The binder covers a patch of helix, strand and loop on a primosome component from Magnetobacterium, possibly a single domain of that protein. The surface is largely polar, with a few aromatic and charged side chains. The binder is a nanobody, numbered sequentially along its chain. Every structure and change in binding here comes from prediction, with nothing measured at the bench.

Target sequence: MDDLERLAWEMPPVYHRVFYWLRQNMTREEKLVPVNRGVGVWLTSCMLLTSYDTIARGVSYYERGIEHVPSKKTIGSVLSWLQRNGVINYVSNSSGTTITVHVSDTVET

Starting nanobody: EVQLVESGGGLVQAGGSLRLSCAASGFTVSSYTMYWYRQAPGKEREWVAAITIYGRTRYADSVKGRFTISRDNSKNTVYLQMNSLKPEDTAVYYCNVNIEDEDGYSEAYWGQGTQVTVSS

The starting design is the first working design, and each trial makes a substitution in whichever design holds that place.

Trial 1 is p.Tyr59Arg in CDR2, where the tyrosine has no consistent contact with the target. Predicted binding is essentially unchanged, and tyrosine stays. The arginine only grazes target Ser104, probably too lightly to matter.

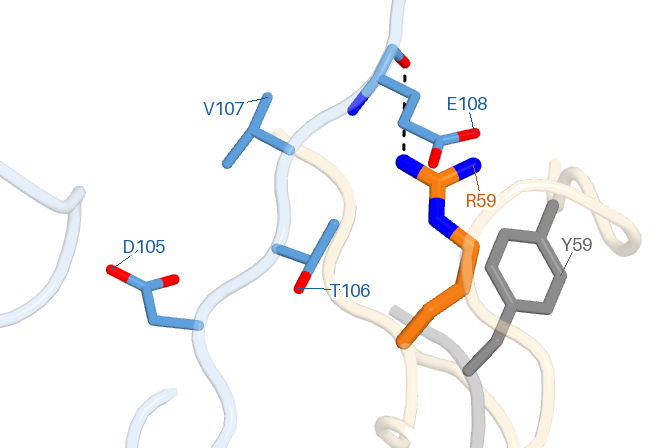
p.Tyr59Arg near target Asp105, Thr106, Val107 and Glu108, with the old side chain gray, the new one orange and target residues blue. Here and below, any dashes link polar atoms that lie close in one sampled model; the text goes by what most predictions agree on, which may be fewer bonds.

Trial 2 is p.Ser106Glu in CDR3. The serine hydrogen-bonds to target Gln83 and the backbone of Tyr90, rests against Tyr90, and pairs backbone to backbone with target Ser92. The variant ranks far lower and is dropped. It cannot be placed reliably on the target, so its contacts are unknown. A longer side chain plausibly does not fit where the backbones come so close.

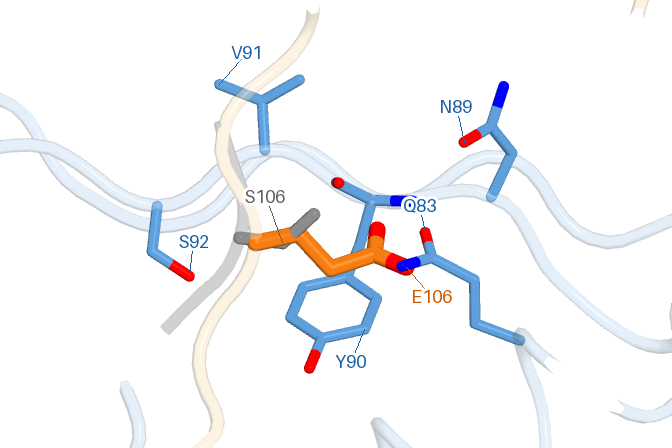
p.Ser106Glu overlaid on the working design's pose, with target Gln83, Tyr90 and Ser92.

Trial 3 is p.Gly104Tyr, at a CDR3 glycine whose backbone hydrogen-bonds to target Tyr52 and Tyr90. Predicted binding is stronger, and this becomes the working design. The backbone bonds survive, while the new ring lies against Gly76, Ser77 and Ser80 of a target helix. Those small residues likely leave a shallow surface for a flat ring to cover. Binder Tyr37 also gains a hydrogen bond to target His102.

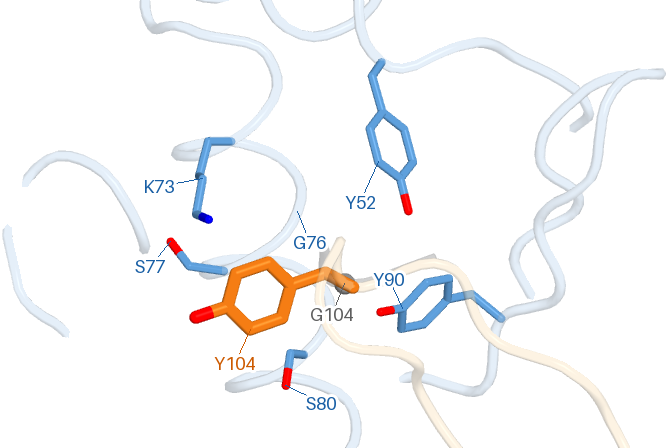
p.Gly104Tyr with target Tyr52, Gly76, Ser77, Ser80 and Tyr90.

Trial 4, p.Glu102Asp, shortens a CDR3 side chain that has no lasting hold on the target. The computed effect is neutral, so glutamate remains. Aspartate finds no partner either, and the charge is the same.

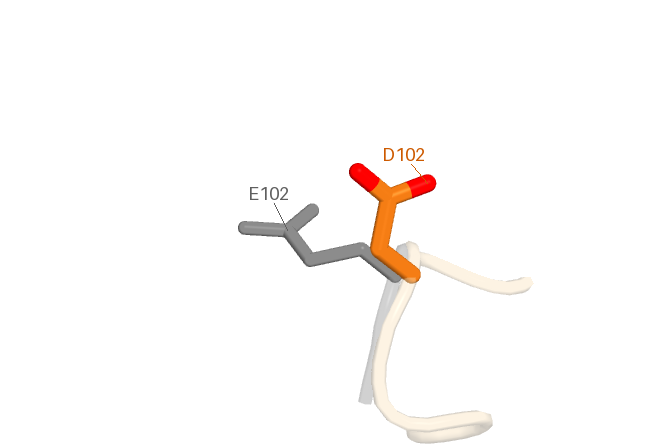
p.Glu102Asp, with no target residue close enough to draw.

Trial 5 is p.Tyr35Lys in CDR1. In the working design, the tyrosine hydrogen-bonds to the target backbone at Gln83 and Ile88 and contacts Gly86, Asn89 and His102. The variant is predicted to bind more tightly and is carried forward. Lysine hydrogen-bonds to target Asn89 and stays against His102. Elsewhere, binder Glu44 meets target Ser45 and binder Glu100 meets target Tyr90. Although the position itself loses contacts, a slim, flexible donor may let the surrounding surfaces settle together.

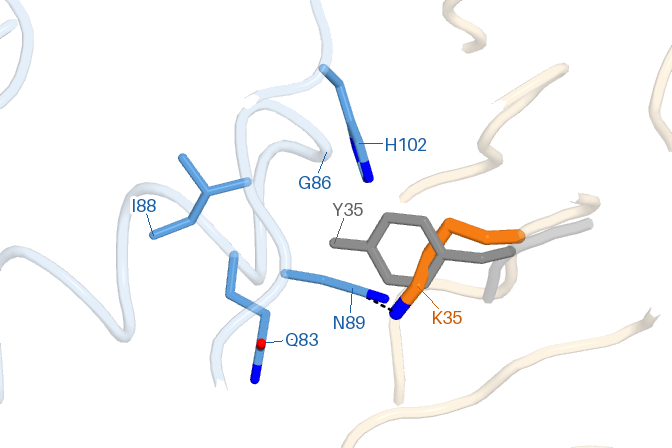
p.Tyr35Lys with target Gln83, Gly86, Ile88, Asn89 and His102.

Trial 6, p.Ile53Val, trims a CDR2 residue that at this stage only brushes target Arg84. The substitution is computed to be favorable and joins the working design. Valine sits more fully against Arg84, and binder Arg56 is no longer close to target Arg6. A snugger fit and less repulsion between positive charges could both contribute.

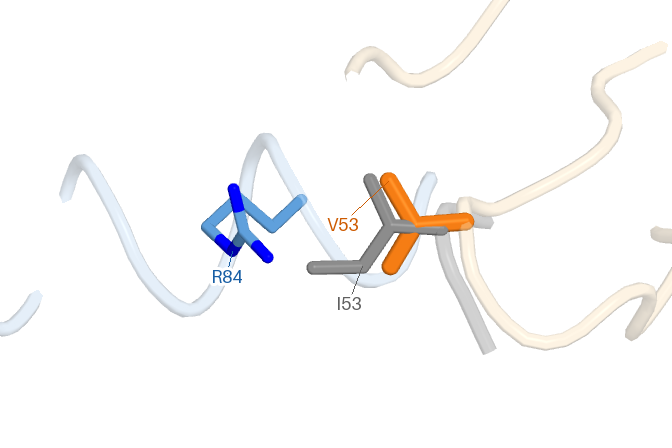
p.Ile53Val beside target Arg84.

Trial 7 is p.Ser106Tyr, replacing the serine that bonds to target Gln83, Tyr90 and Ser92. Predicted binding is much weaker, and serine is kept. No dependable arrangement of the complex emerges. Tyrosine retains a hydroxyl but carries it on a large ring, probably too bulky for this spot.

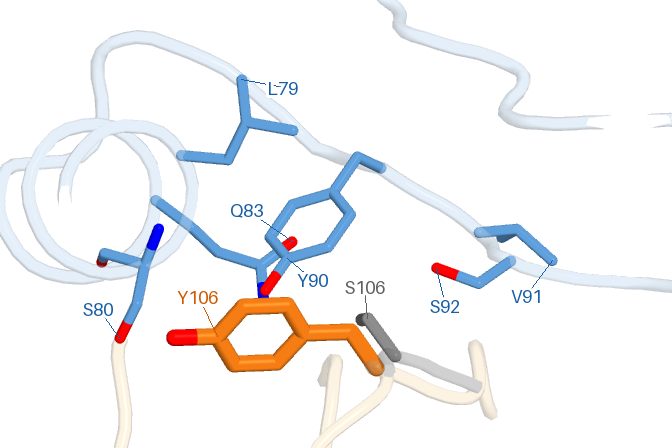
p.Ser106Tyr overlaid on the working design's pose, with target Ser80, Gln83, Tyr90 and Ser92.

Trial 8, p.Ser106Leu, puts an aliphatic side chain at the same junction of target Gln83, Tyr90 and Ser92. It is expected to hurt badly and is discarded. Again the binder's placement is uncertain. Acidic, aromatic and aliphatic replacements all fare alike, which suggests that serine's small size, its hydroxyl or both are needed.

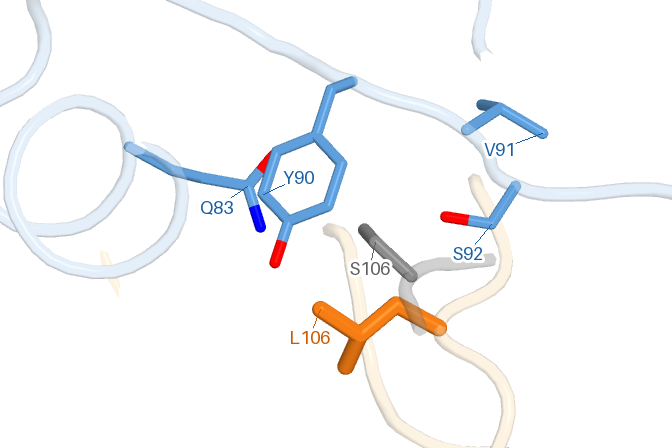
p.Ser106Leu overlaid on the working design's pose, with target Gln83, Tyr90, Val91 and Ser92.

Trial 9 is p.Tyr105Ile in CDR3, where the ring leans on target Tyr52 and Ser92. The variant ranks lower and is set aside. Isoleucine keeps only the Ser92 contact, and neighboring binder Ser106 loses a backbone hydrogen bond to that residue. These losses alone do not establish the cause.

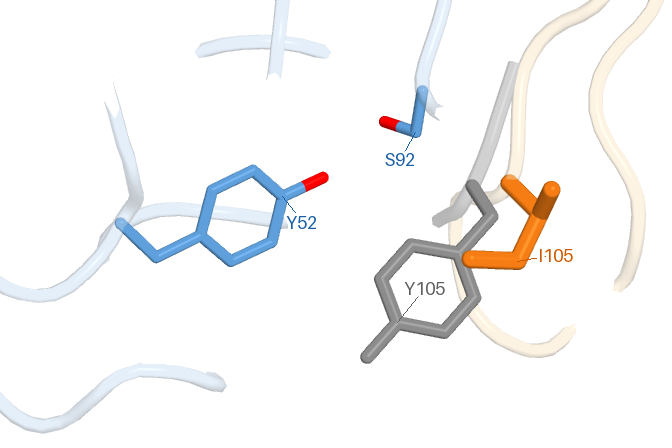
p.Tyr105Ile with target Tyr52 and Ser92.

Trial 10 is p.Tyr104Trp. The tyrosine now lies along target Lys73, Gly76, Ser77 and Ser80, hydrogen-bonds to Ser77, and uses its backbone to hold target Tyr52 and Tyr90. The variant is predicted to bind far more weakly, so tyrosine stays. Tryptophan preserves the backbone bonds and much of the packing but loses the Ser77 bond and the Lys73 contact, while binder Arg56 again approaches target Arg6. The helix seems to suit tyrosine's shape and hydroxyl better than a larger ring.

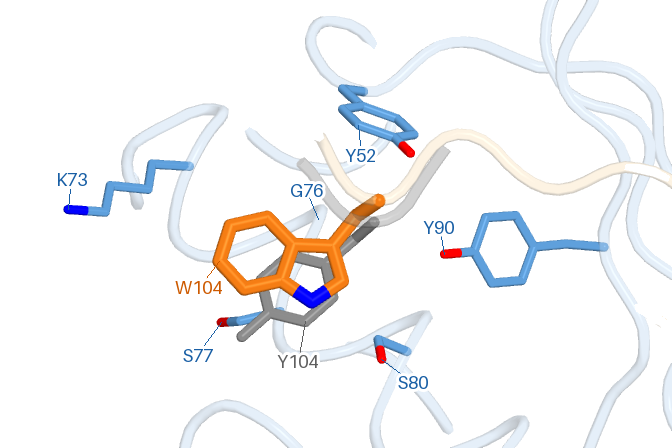
p.Tyr104Trp with target Lys73, Gly76, Ser77 and Ser80.

Trial 11, p.Thr52Asp, changes a CDR2 threonine that rests on target Asn85. It is computed to be strongly unfavorable and is not adopted. Aspartate still contacts Asn85. Farther off, binder Tyr59 meets target Glu108, and binder Asp61 loses its hydrogen bond to the backbone of target Asp105. A carboxylate may be costly to bury here without a compensating charge.

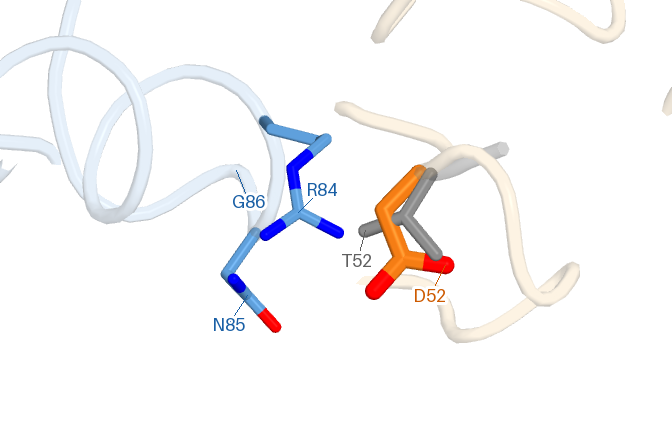
p.Thr52Asp with target Arg84, Asn85 and Gly86.

Trial 12 is p.Arg58Glu in CDR2. The arginine contacts target Leu4 and Gly86 and hydrogen-bonds to the backbone at Gly86 and His102. Predicted binding is weaker, and arginine is retained. Glutamate merely skims target Ser104 and Asp105, and binder Lys35 and Tyr37 both lose hold of target His102. New contacts appear, including binder Tyr32 with target Arg84, but apparently do not make up for a long side chain that donates to backbone carbonyls.

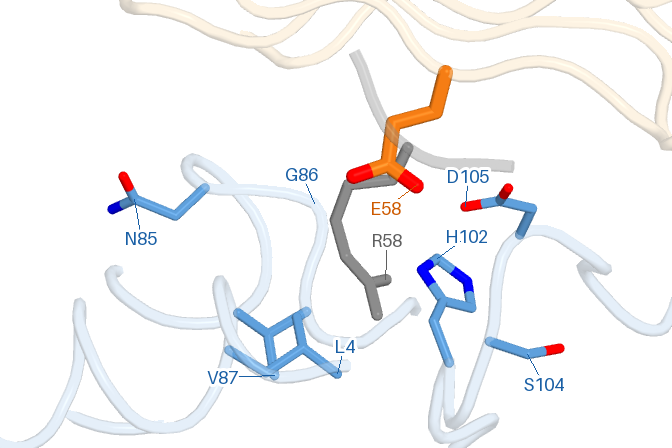
p.Arg58Glu with target Leu4, Gly86, His102, Ser104 and Asp105.

Trial 13, p.Arg58His, replaces the same link to target Leu4, Gly86 and His102 with a compact ring. This variant ranks far lower and is also dropped. Histidine makes only a glancing contact with target Ser104. Binder Lys35 and Tyr37 again lose target His102, and binder Thr33 no longer lies against target Arg84. Arginine's reach probably supports this whole region, though the contacts do not clearly explain why histidine fares worse than glutamate.

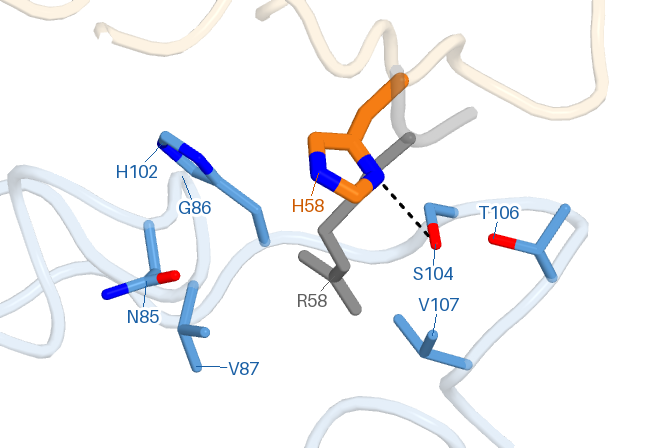
p.Arg58His with target Gly86, His102 and Ser104.

Trial 14 is p.Asn98Tyr in CDR3. The asparagine nestles against target Gln83 and Asn89, hydrogen-bonding to both and to the backbone of Tyr90. The substitution is expected to hurt and is left out. Tyrosine touches target Gln83, Asn89 and Val91 without those bonds. The binder shifts, gaining contacts at target Arg84 and Gly86 while its Tyr37 loses a bond to target Asn89. The ring likely disrupts a polar network that a compact amide serves well.

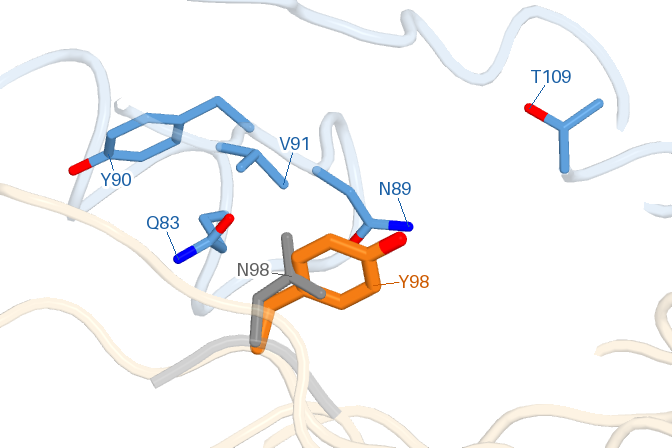
p.Asn98Tyr with target Gln83, Asn89, Tyr90 and Val91.

Trial 15, p.Tyr105Phe, removes the hydroxyl from the ring that meets target Tyr52 and Ser92. The variant ranks about level, leaving the working design as it is. Phenylalanine contacts Ser92 but not Tyr52, so both the hydroxyl and that contact appear dispensable.

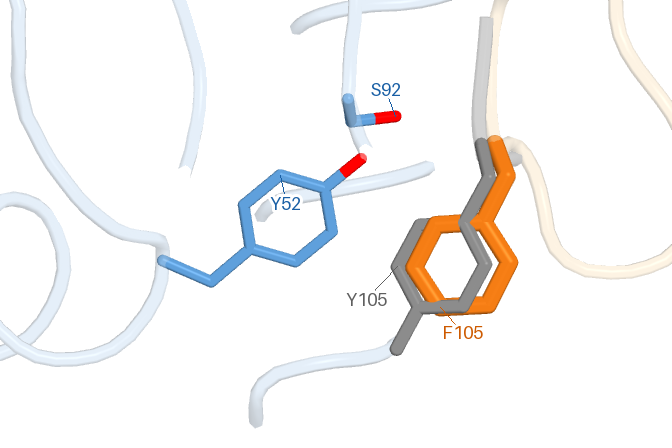
p.Tyr105Phe with target Tyr52 and Ser92.

Trial 16, p.Tyr105Val, puts a small branched residue in place of that ring against target Tyr52 and Ser92. Predicted binding hardly moves, and tyrosine remains. Valine scarcely reaches Ser92, and binder Ser106 loses the same backbone bond as with isoleucine. Binder Glu100 gains a hydrogen bond to target Tyr90, which might compensate, but why valine is tolerated and isoleucine is not stays unclear.

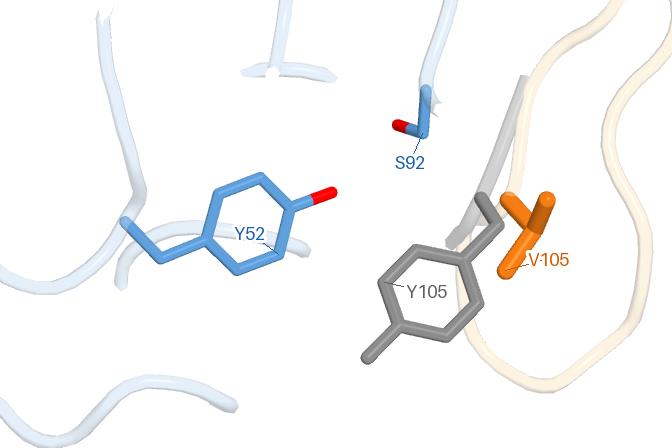
p.Tyr105Val with target Tyr52 and Ser92.

Trial 17 is p.Thr52Glu, at the threonine lying against target Asn85. The variant is predicted to bind much more weakly and is discarded. Glutamate reaches both Asn85 and Gly86 of the target, and binder Glu100 gains a salt bridge to target Arg84. As with aspartate, binder Asp61 loses its bond to target Asp105. Similar results from acids of different length point to the charge as a likely problem.

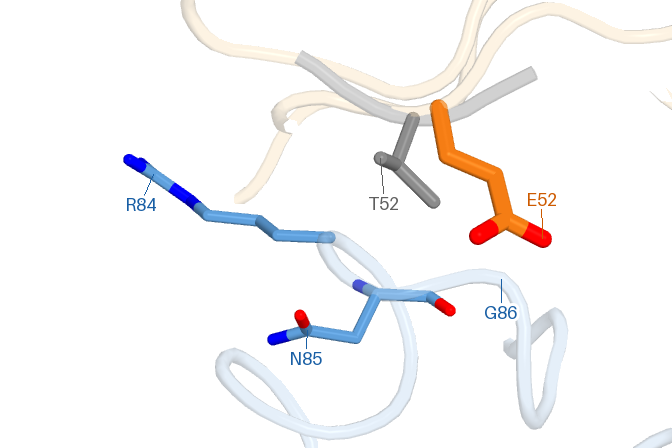
p.Thr52Glu with target Arg84, Asn85 and Gly86.

Trial 18, p.Ala108His, enlarges a CDR3 residue that lightly touches target Val91. The computed effect is highly unfavorable, and alanine stays. The variant has no trustworthy position on the target. Alanine's slight contact may belie a tight space in which a ring crowds the target strand or disturbs CDR3.

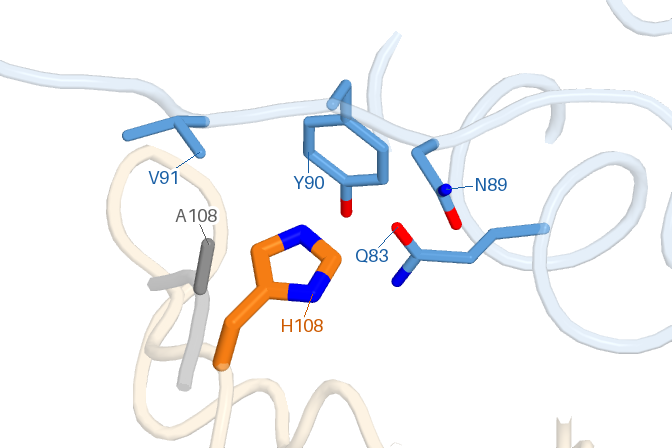
p.Ala108His overlaid on the working design's pose, with target Gln83, Asn89, Tyr90 and Val91.

Trial 19, p.Thr52Ser, takes a methyl group from the residue resting on target Asn85. The variant ranks lower, so threonine is kept. Serine still contacts Asn85, and binder Val53 even gains a backbone hydrogen bond with target Arg84. The contacts do not account for the decline, although threonine's branch may fill space or steady CDR2.

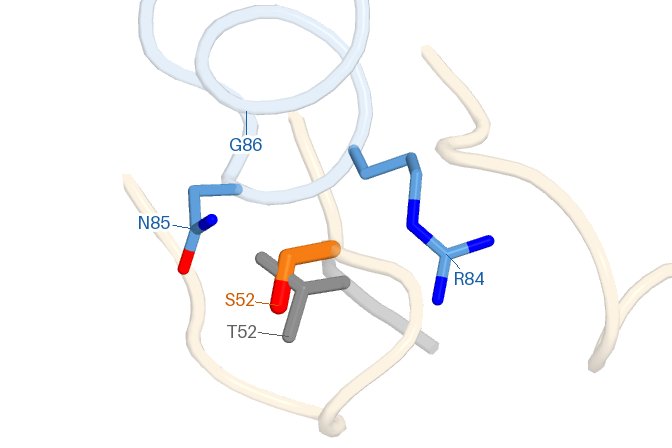
p.Thr52Ser with target Arg84, Asn85 and Gly86.

The best design overall is the one from trial 6, carrying p.Gly104Tyr, p.Tyr35Lys and p.Ile53Val. Its predicted binding is far stronger than that of the start, and its modelled interface is moderately confident.

Final nanobody: EVQLVESGGGLVQAGGSLRLSCAASGFTVSSYTMKWYRQAPGKEREWVAAITVYGRTRYADSVKGRFTISRDNSKNTVYLQMNSLKPEDTAVYYCNVNIEDEDYYSEAYWGQGTQVTVSS

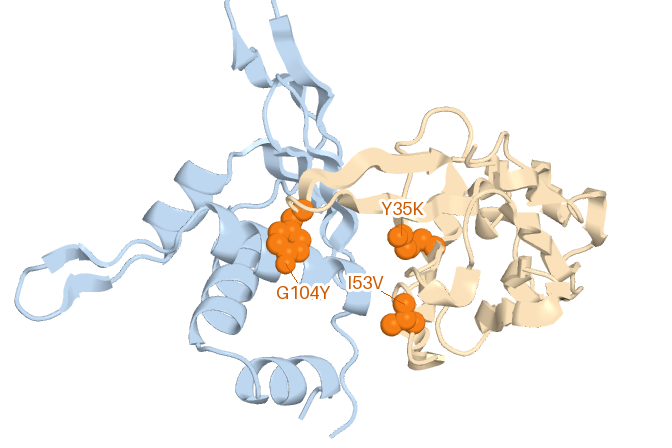
The whole final complex, with the target pale blue, the binder pale orange and side chains that differ from the start as orange spheres.

Against this target, the predictions favor a CDR3 that fits closely along the Asn89 to Ser92 strand and the neighboring helix. Binder position 106 does best as serine, pairing with target Ser92 and bonding to Gln83. Position 108 prefers a small alanine to histidine, and position 98 prefers asparagine's amide to tyrosine. Tyrosine at binder position 104 covers the small helix residues and bonds to target Ser77, outranking both glycine and tryptophan.

Outside CDR3, the predictions favor long hydrogen-bond donors: binder Lys35 for target Asn89, and binder Arg58 for the target backbone at Gly86 and His102. Compact branched residues, binder Thr52 and Val53, suit target Asn85 and Arg84. Binder positions 59 and 102 tolerate the substitutions tried, and position 105 accepts phenylalanine or valine, though not isoleucine. The changes to avoid are added bulk at binder positions 98, 106 and 108, acids or serine at 52, and shorter side chains at 58, even when they bring new contacts elsewhere.